Reading the interface between a minibinder and a YraN family protein

The target, a YraN family protein from Lachnoclostridium edouardi (possibly one domain of it): MTRESGQKAVTTRQKGVIYEAKAAEFLESQGCVIRERNFRCPLGEIDLIIEEGSEIVFVEVKYRKNLEKGWPEEAVGPKKQARIRNAAAWYLRGCPVNTLCRFDVISILNTQIKWIKNAF

The starting design, an 88-residue minibinder: SISEIFELLRKLEEGSGDIKELLRKVKDELRKLARGDEEVDFLLEEIDEIVEKIRSRNASEKERREFVRIIVRTIKFFVRLQARKSSQ

Backbone model:
Amino acid sequence: MTRESGQKAVTTRQKGVIYEAKAAEFLESQGCVIRERNFRCPLGEIDLIIEEGSEIVFVEVKYRKNLEKGWPEEAVGPKKQARIRNAAAWYLRGCPVNTLCRFDVISILNTQIKWIKNAF
Amino acid sequence: SISEIFELLRKLEEGSGDIKELLRKVKDELRKLARGDEEVDFLLEEIDEIVEKIRSRNASEKERREFVRIIVRTIKFFVRLQARKSSQ
């Protein structure tokens, strides 16, 4: 009996939720702790906020079926990067100024997961 | 220069001086740092949007200082990225 994760009419939003969940599971398997999912604030949105060791990591999840549209870094263009940085700064407003943080991308190509640290 | 940007950011964080004037100087230094890089244009647009939110909301002193800290952190993230690009 097959798992009922694949409904016939999966929308773009439902795909995003599925791949964000896969990224979260992967990161947990790597020893990370999930702090937030789908964080939203007046300045933007962040797919996942996690801890790896002593760092807070802001993660953008990008799904691609194939390589037609290039690499994950190219998919997160300058305007998107700026919005993610602003949202991260909003998130950190209550944290010490010396809080260690970085910005990563989880690239999911079909079924393969690639973790790009310090992507931007 | 990067050192001049950080000095201006320090003044912004301390609340010393005219916020508008300090932001103008920071923007000028950012344009020099990332000359010809369209990423600086997007950063400056985002800063302007934050400033407009302060003004349109009649932000309290506490809110104004929070937004200033957000702007400072955003700029620090950008400068860190530019430094990584230069070392590569």
């Amino acid at each position: 009996m097959t798992r009922e994760s694949g409904q016939k009419a999966v929308t773009t939003r439902q795909k995003g939720v599925i791949y964000e969940a896969k990224a979260a599971e992967f990161l947990e398997s790597q020893g990370c702790v999930i702090r937030e999912r789908n964080f939203r604030c007046p300045l933007g949105e962040i797919d996942l906020i996690i801890e790896e060791g002593s760092e807070i990591v802001f993660v953008e999840v990008k799904y691609r079926k194939n390589l037609e549209k290039g690499w994950p870094e190219e998919a997160v263009g300058p305007k998107k990067q700026a919005r993610i940085r602003n949202a991260a700064a909003w998130y950190l407003r209550g944290c010490p100024v010396n809080t260690l943080c970085r910005f990563d991308v989880i690239s999911i190509l079909n079924t393969q997961i690639k973790w790009i640290k310090n992507a931007f | 220069s990067i050192s001049e940007i950080f000095e201006l950011l320090r003044k912004l964080e301390e609340g010393s001086g005219d916020i508008k004037e300090l932001l103008r100087k920071v923007k000028d230094e950012l344009r020099k740092l990332a000359r010809g890089d369209e990423e600086v244009d997007f950063l400056l647009e985002e800063i302007d949007e934050i400033v407009e939110k302060i003004r349109s909301r009649n932000a309290s002193e506490k809110e104004r200082r929070e937004f200033v800290r957000i702007i400072v952190r955003t700029i620090k993230f950008f400068v860190r990225l530019q430094a990584r690009k230069s070392s590569q």

The site centres on the target's helical stretch from Pro78 to Leu92, flanked by loops and by strand residues Cys101 and Phe103. The binder meets it with helices 3 and 4. Every structure and outcome here is a computational prediction, not a measurement.

What does F42Y/R73F do to the starting design? It ranks worse, with no reliable pose. The binder's Phe42 had rested on target Pro78 and Lys79, while Arg73 hydrogen-bonded to the target backbone at Leu92, Cys95 and Pro96. Phenylalanine cannot make those bonds, though either change could be responsible.

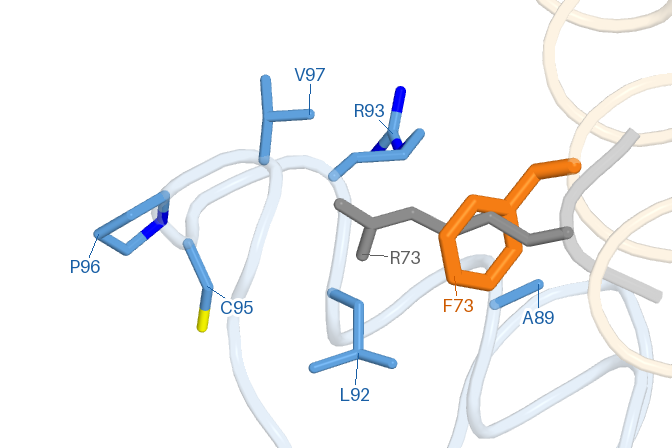
R73F near target Ala89, Leu92 and Cys95, with the old side chain gray, the new one orange and target residues blue. Throughout, dashed lines are the polar contacts of just the one model drawn; only those that persist from model to model count as bonds in the text.

How does E49Y/F67Y/R73W fare? It is inferior by the score, and its placement is uncertain. The binder's Glu49 had no steady partner, Phe67 lay against target Trp90, and Arg73 again gives way to a rigid ring. Crowding is plausible but unconfirmed.

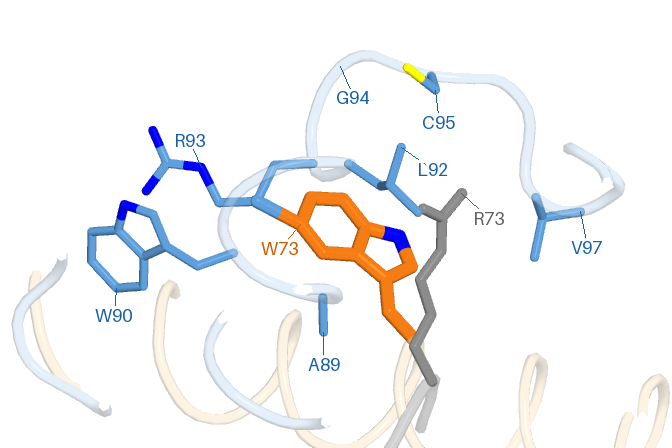
R73W beside target Ala89, Trp90 and Leu92.

What follows from E66D/R69I, on helix 4? The ranking stays about level, so the starting design is kept. Both original residues only grazed target Arg93. Asp66 now forms a salt bridge with it, but Ile69 finds no partner and the binder's Arg73 loses its bond to target Pro96, perhaps cancelling any gain.

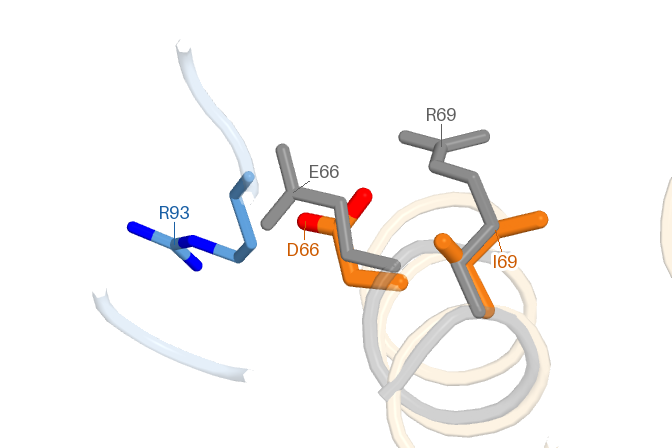
E66D/R69I with target Arg93.

What is the effect of E45D/F67L/F77Y? The predicted effect is negative, and no dependable pose emerges. The binder's Glu45 made no lasting contact, but Phe67 touched target Trp90 and Phe77 nestled among target Arg85, Ala89, Cys101 and Phe103. Tyrosine's hydroxyl may suit that largely nonpolar patch poorly.

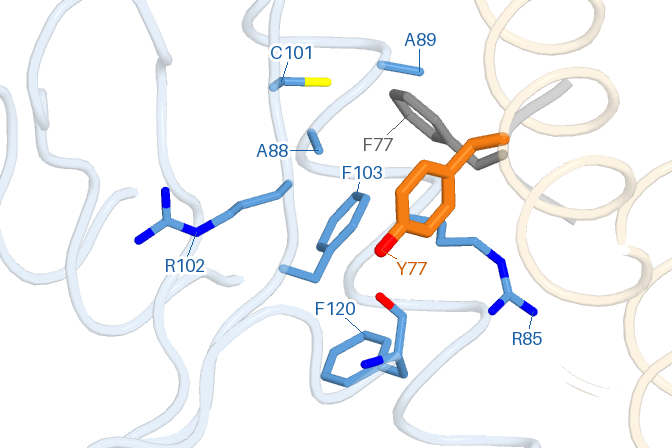
F77Y laid onto the earlier design's pose, among target Arg85, Ala89, Cys101 and Phe103.

Where does F42V/R73W land? It ranks worse, without a trustworthy pose. On the binder, valine offers target Pro78 less surface than Phe42 did, and tryptophan lacks the flexible reach of Arg73. Their effects cannot be separated.

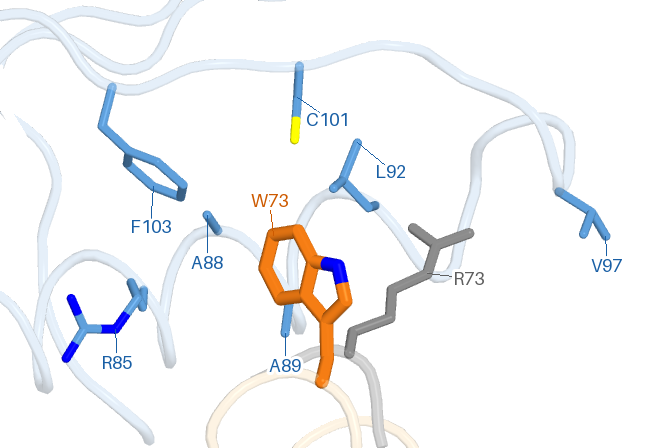
R73W with target Ala89, Leu92 and Val97.

What happens with E46D/E66V? The modelled interaction gets weaker and the pose is unresolved. The binder's Glu46 had hydrogen-bonded to target Asn86, and Glu66 sat near target Arg93. One acid is shortened and the other removed, but the old contacts do not reveal which matters.

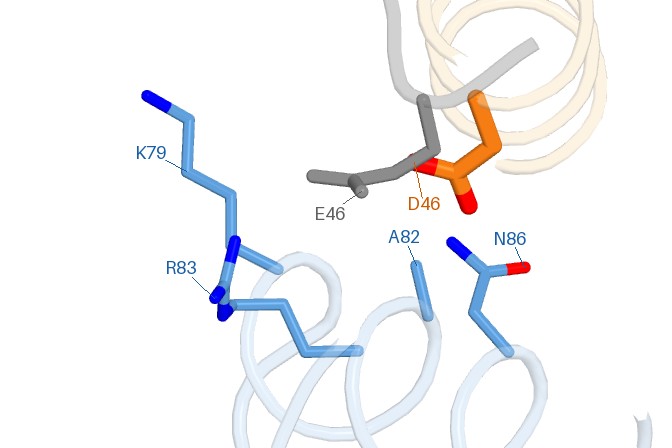
E46D near target Ala82, Arg83 and Asn86.

How does E46M/R69L/F77S compare? This variant is inferior by the score and cannot be placed with confidence. The binder's Arg69 only brushed the target, so likelier causes are the loss of Glu46's polar group beside target Asn86 and of Phe77's ring over target Phe103.

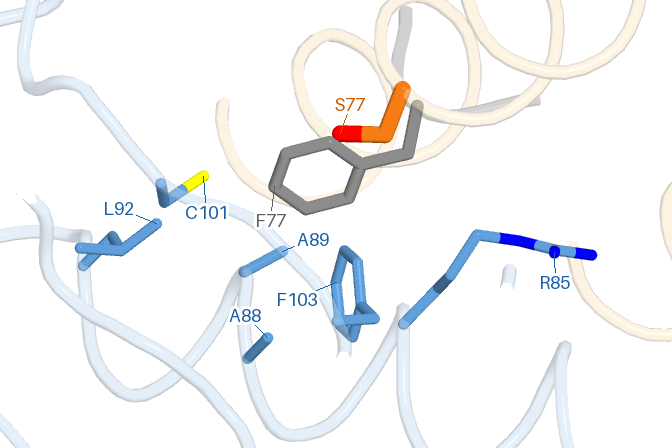
F77S laid onto the earlier design's pose, near target Arg85, Ala89 and Phe103.

What comes of E45R/E66Y/R69P? It ranks worse, with no settled pose. None of these binder positions had more than a glancing contact. Proline lacks the backbone NH that a helix relies on, so helix 4 may be distorted.

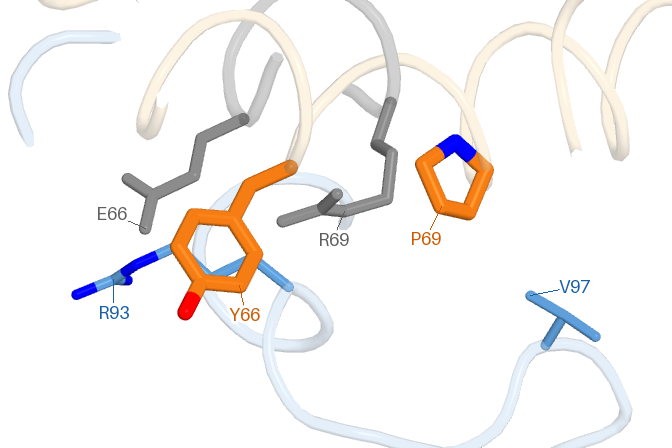
E66Y/R69P with target Arg93 and Val97.

What does R69H/R73L/L81Y bring? The modelled interaction gets far stronger, making this the best design so far. The binder's His69 packs against target Arg93 and Val97 and hydrogen-bonds to the Cys95 backbone. Leu73 gives up arginine's bonds but keeps target Ala89 and Leu92 and adds Val97, while Tyr81 rests on target Phe120 as leucine did.

Elsewhere, the binder's Phe78 reaches target Arg85, Arg80 bonds to the target's Cys101 backbone, and Phe67 leaves target Trp90. Histidine appears to take over the polar role while leucine suits the nonpolar surface, though no single change can be credited.

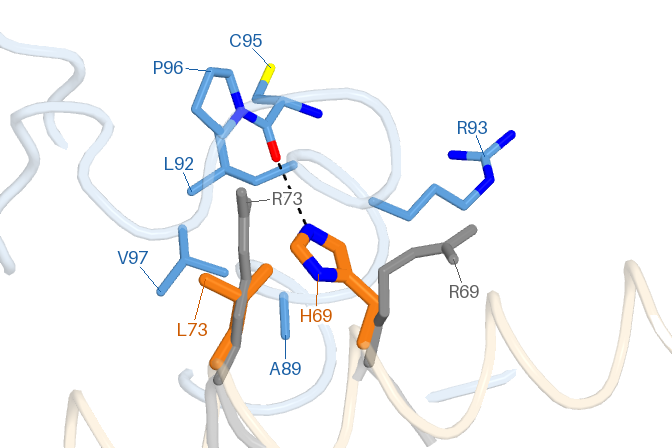
R69H/R73L with target Ala89, Leu92, Arg93, Cys95 and Val97.

On that new footing, what does F42I/K76R/R84A do? The predicted effect is roughly neutral, and the changes are dropped. The binder's Ile42 still covers target Pro78 and Lys79, and Arg76 leans on target Val97, which lysine only skimmed. Ala84 forfeits backbone bonds to target Asn118 and Phe120, and binder Phe78 leaves target Arg85, so those contacts may be dispensable or offset.

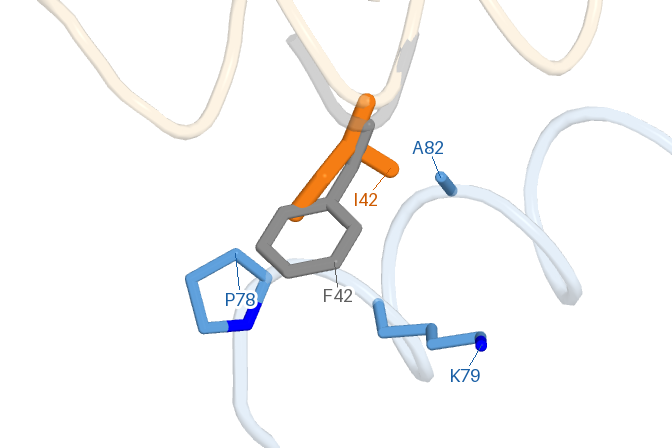
F42I with target Pro78, Lys79 and Ala82.

How does F42S/L73W/F78D turn out? It is far inferior by the score. The binder's Trp73 extends to target Thr99 and Cys101, and Glu66 gains a salt bridge to target Arg93. However, Asp78 hardly reaches target Arg85, Ser42 loses the target, and binder Glu39 and Glu46 let go of target Pro78 and Asn86. Helix 3 seems to loosen, through lost packing at 42 or a shift caused by the bulk at 73.

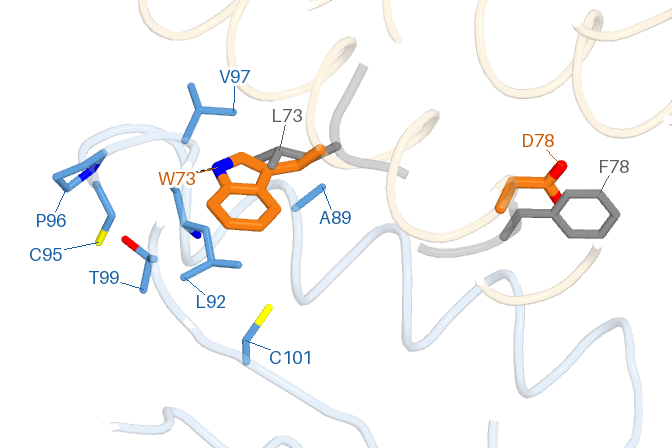
L73W/F78D with target Ala89, Leu92, Val97 and Cys101.

What is the result of K53M/I70V? It ranks better and becomes the best design so far. The binder's Met53 adds target Pro42 to lysine's contact with Leu43, plausibly because an uncharged chain suits this nonpolar loop. The smaller Val70 keeps target Ala89 and Trp90 but releases Arg93. Binder Phe67 returns to target Trp90, while Phe78 leaves target Arg85.

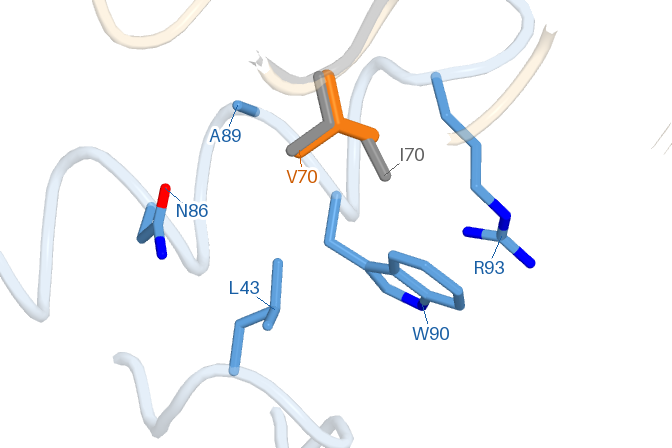
I70V near target Ala89, Trp90 and Arg93.

Where does E46D/R80L leave things? The ranking is essentially unchanged, and neither change is kept. By now the binder's Glu46 also touches target Ala82 and forms a salt bridge with Arg83, whereas Asp46 retains only Asn86. Leu80 loses the bond to the target's Cys101 backbone. Aspartate is tolerated here, so the earlier E46D/E66V result may reflect Val66 or the different background.

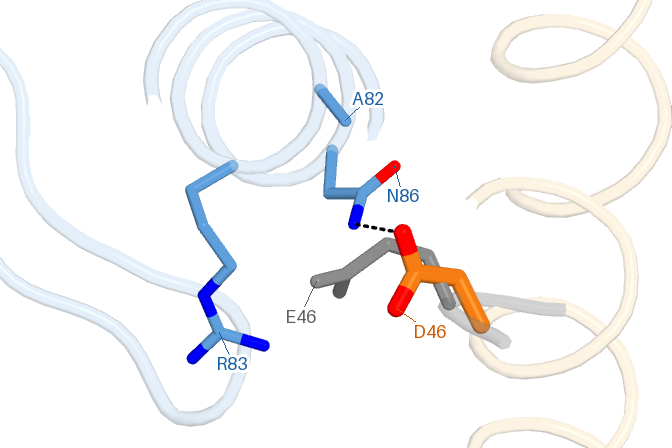
E46D with target Ala82, Arg83 and Asn86.

What about A34V/K76I? The predicted effect is positive, and this is now the best design so far. Binder position 34, in a loop, has no steady target contact before or after. Ile76 packs on target Val97 as lysine did, and binder His69 withdraws from that valine. A nonpolar neighbour may suit Val97, but the contacts alone do not explain the gain.

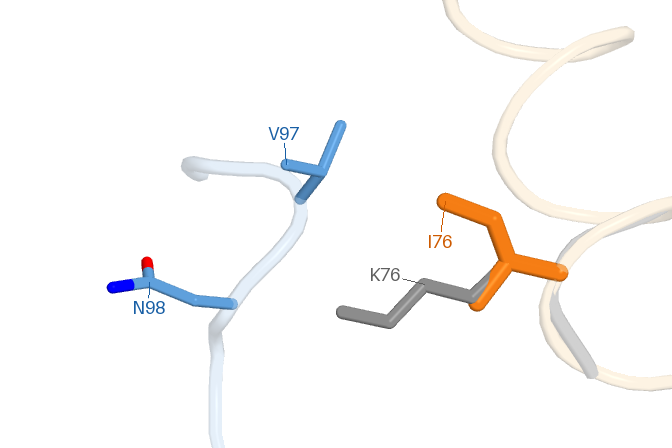
K76I with target Val97 and Asn98.

How does M53H/L73F/R84K perform? The modelled interaction gets much weaker. The binder's His53 loses target Pro42 and Leu43, and Lys84 keeps the backbone bond to target Asn118 but not Phe120. Phe73 adds target Cys95 and Pro96, yet wider contact need not mean better fit. Since R84A was tolerated earlier, positions 53 and 73 are the likelier causes.

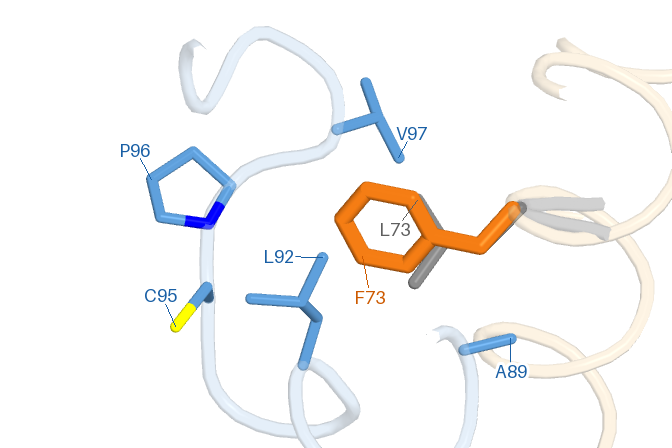
L73F with target Ala89, Leu92, Cys95, Pro96 and Val97.

What does F42W/V70Y/F77Y yield? It ranks far worse, with no credible pose. All three binder side chains grow where packing already existed: position 42 on target Pro78, 70 on target Ala89 and Trp90, and 77 on the patch around target Phe103. Overcrowding is a reasonable guess.

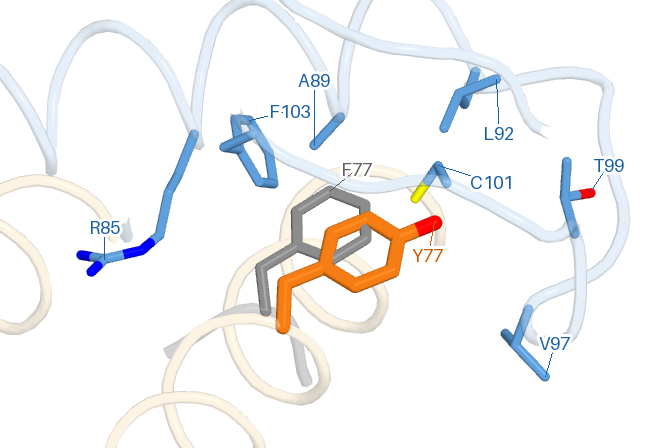
F77Y laid onto the earlier design's pose, near target Arg85, Ala89, Cys101 and Phe103.

The best design overall carries A34V/K53M/R69H/I70V/R73L/K76I/L81Y. It ranks far better than the start, and its interface is confidently predicted.

Its sequence: SISEIFELLRKLEEGSGDIKELLRKVKDELRKLVRGDEEVDFLLEEIDEIVEMIRSRNASEKERREFVHVIVLTIIFFVRYQARKSSQ

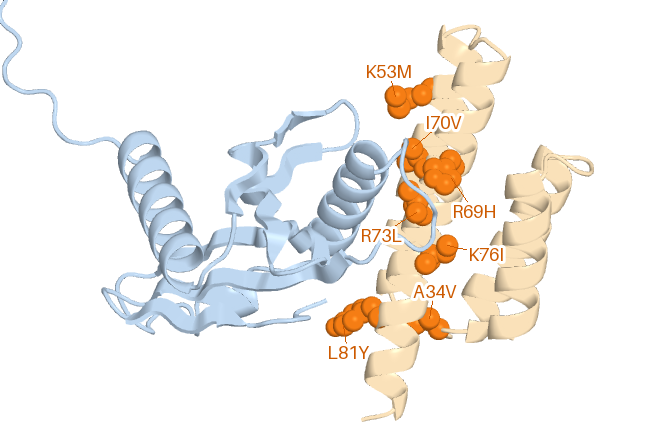
The final complex, with the target pale blue, the binder pale orange and side chains that differ from the start as orange spheres.

Against this target, the predictions favor a nonpolar face on binder helix 4: Phe77 over target Ala89, Cys101 and Phe103, Leu73 against Leu92 and Val97, Ile76 beside Val97, and Val70 and Phe67 on Trp90. At the edges, the binder's His69 bonds to the target's Cys95 backbone and Tyr81 meets target Phe120. On binder helix 3, they favor phenylalanine or isoleucine at 42 for target Pro78, an acid at 46 for target Asn86, and methionine at 53 for target Pro42 and Leu43.

The predictions disfavor aromatic rings at binder position 73, tyrosine or serine at 77, small residues or enlarged rings at 42, and proline within helix 4. Each was tried only alongside other changes, so these cautions remain inferences.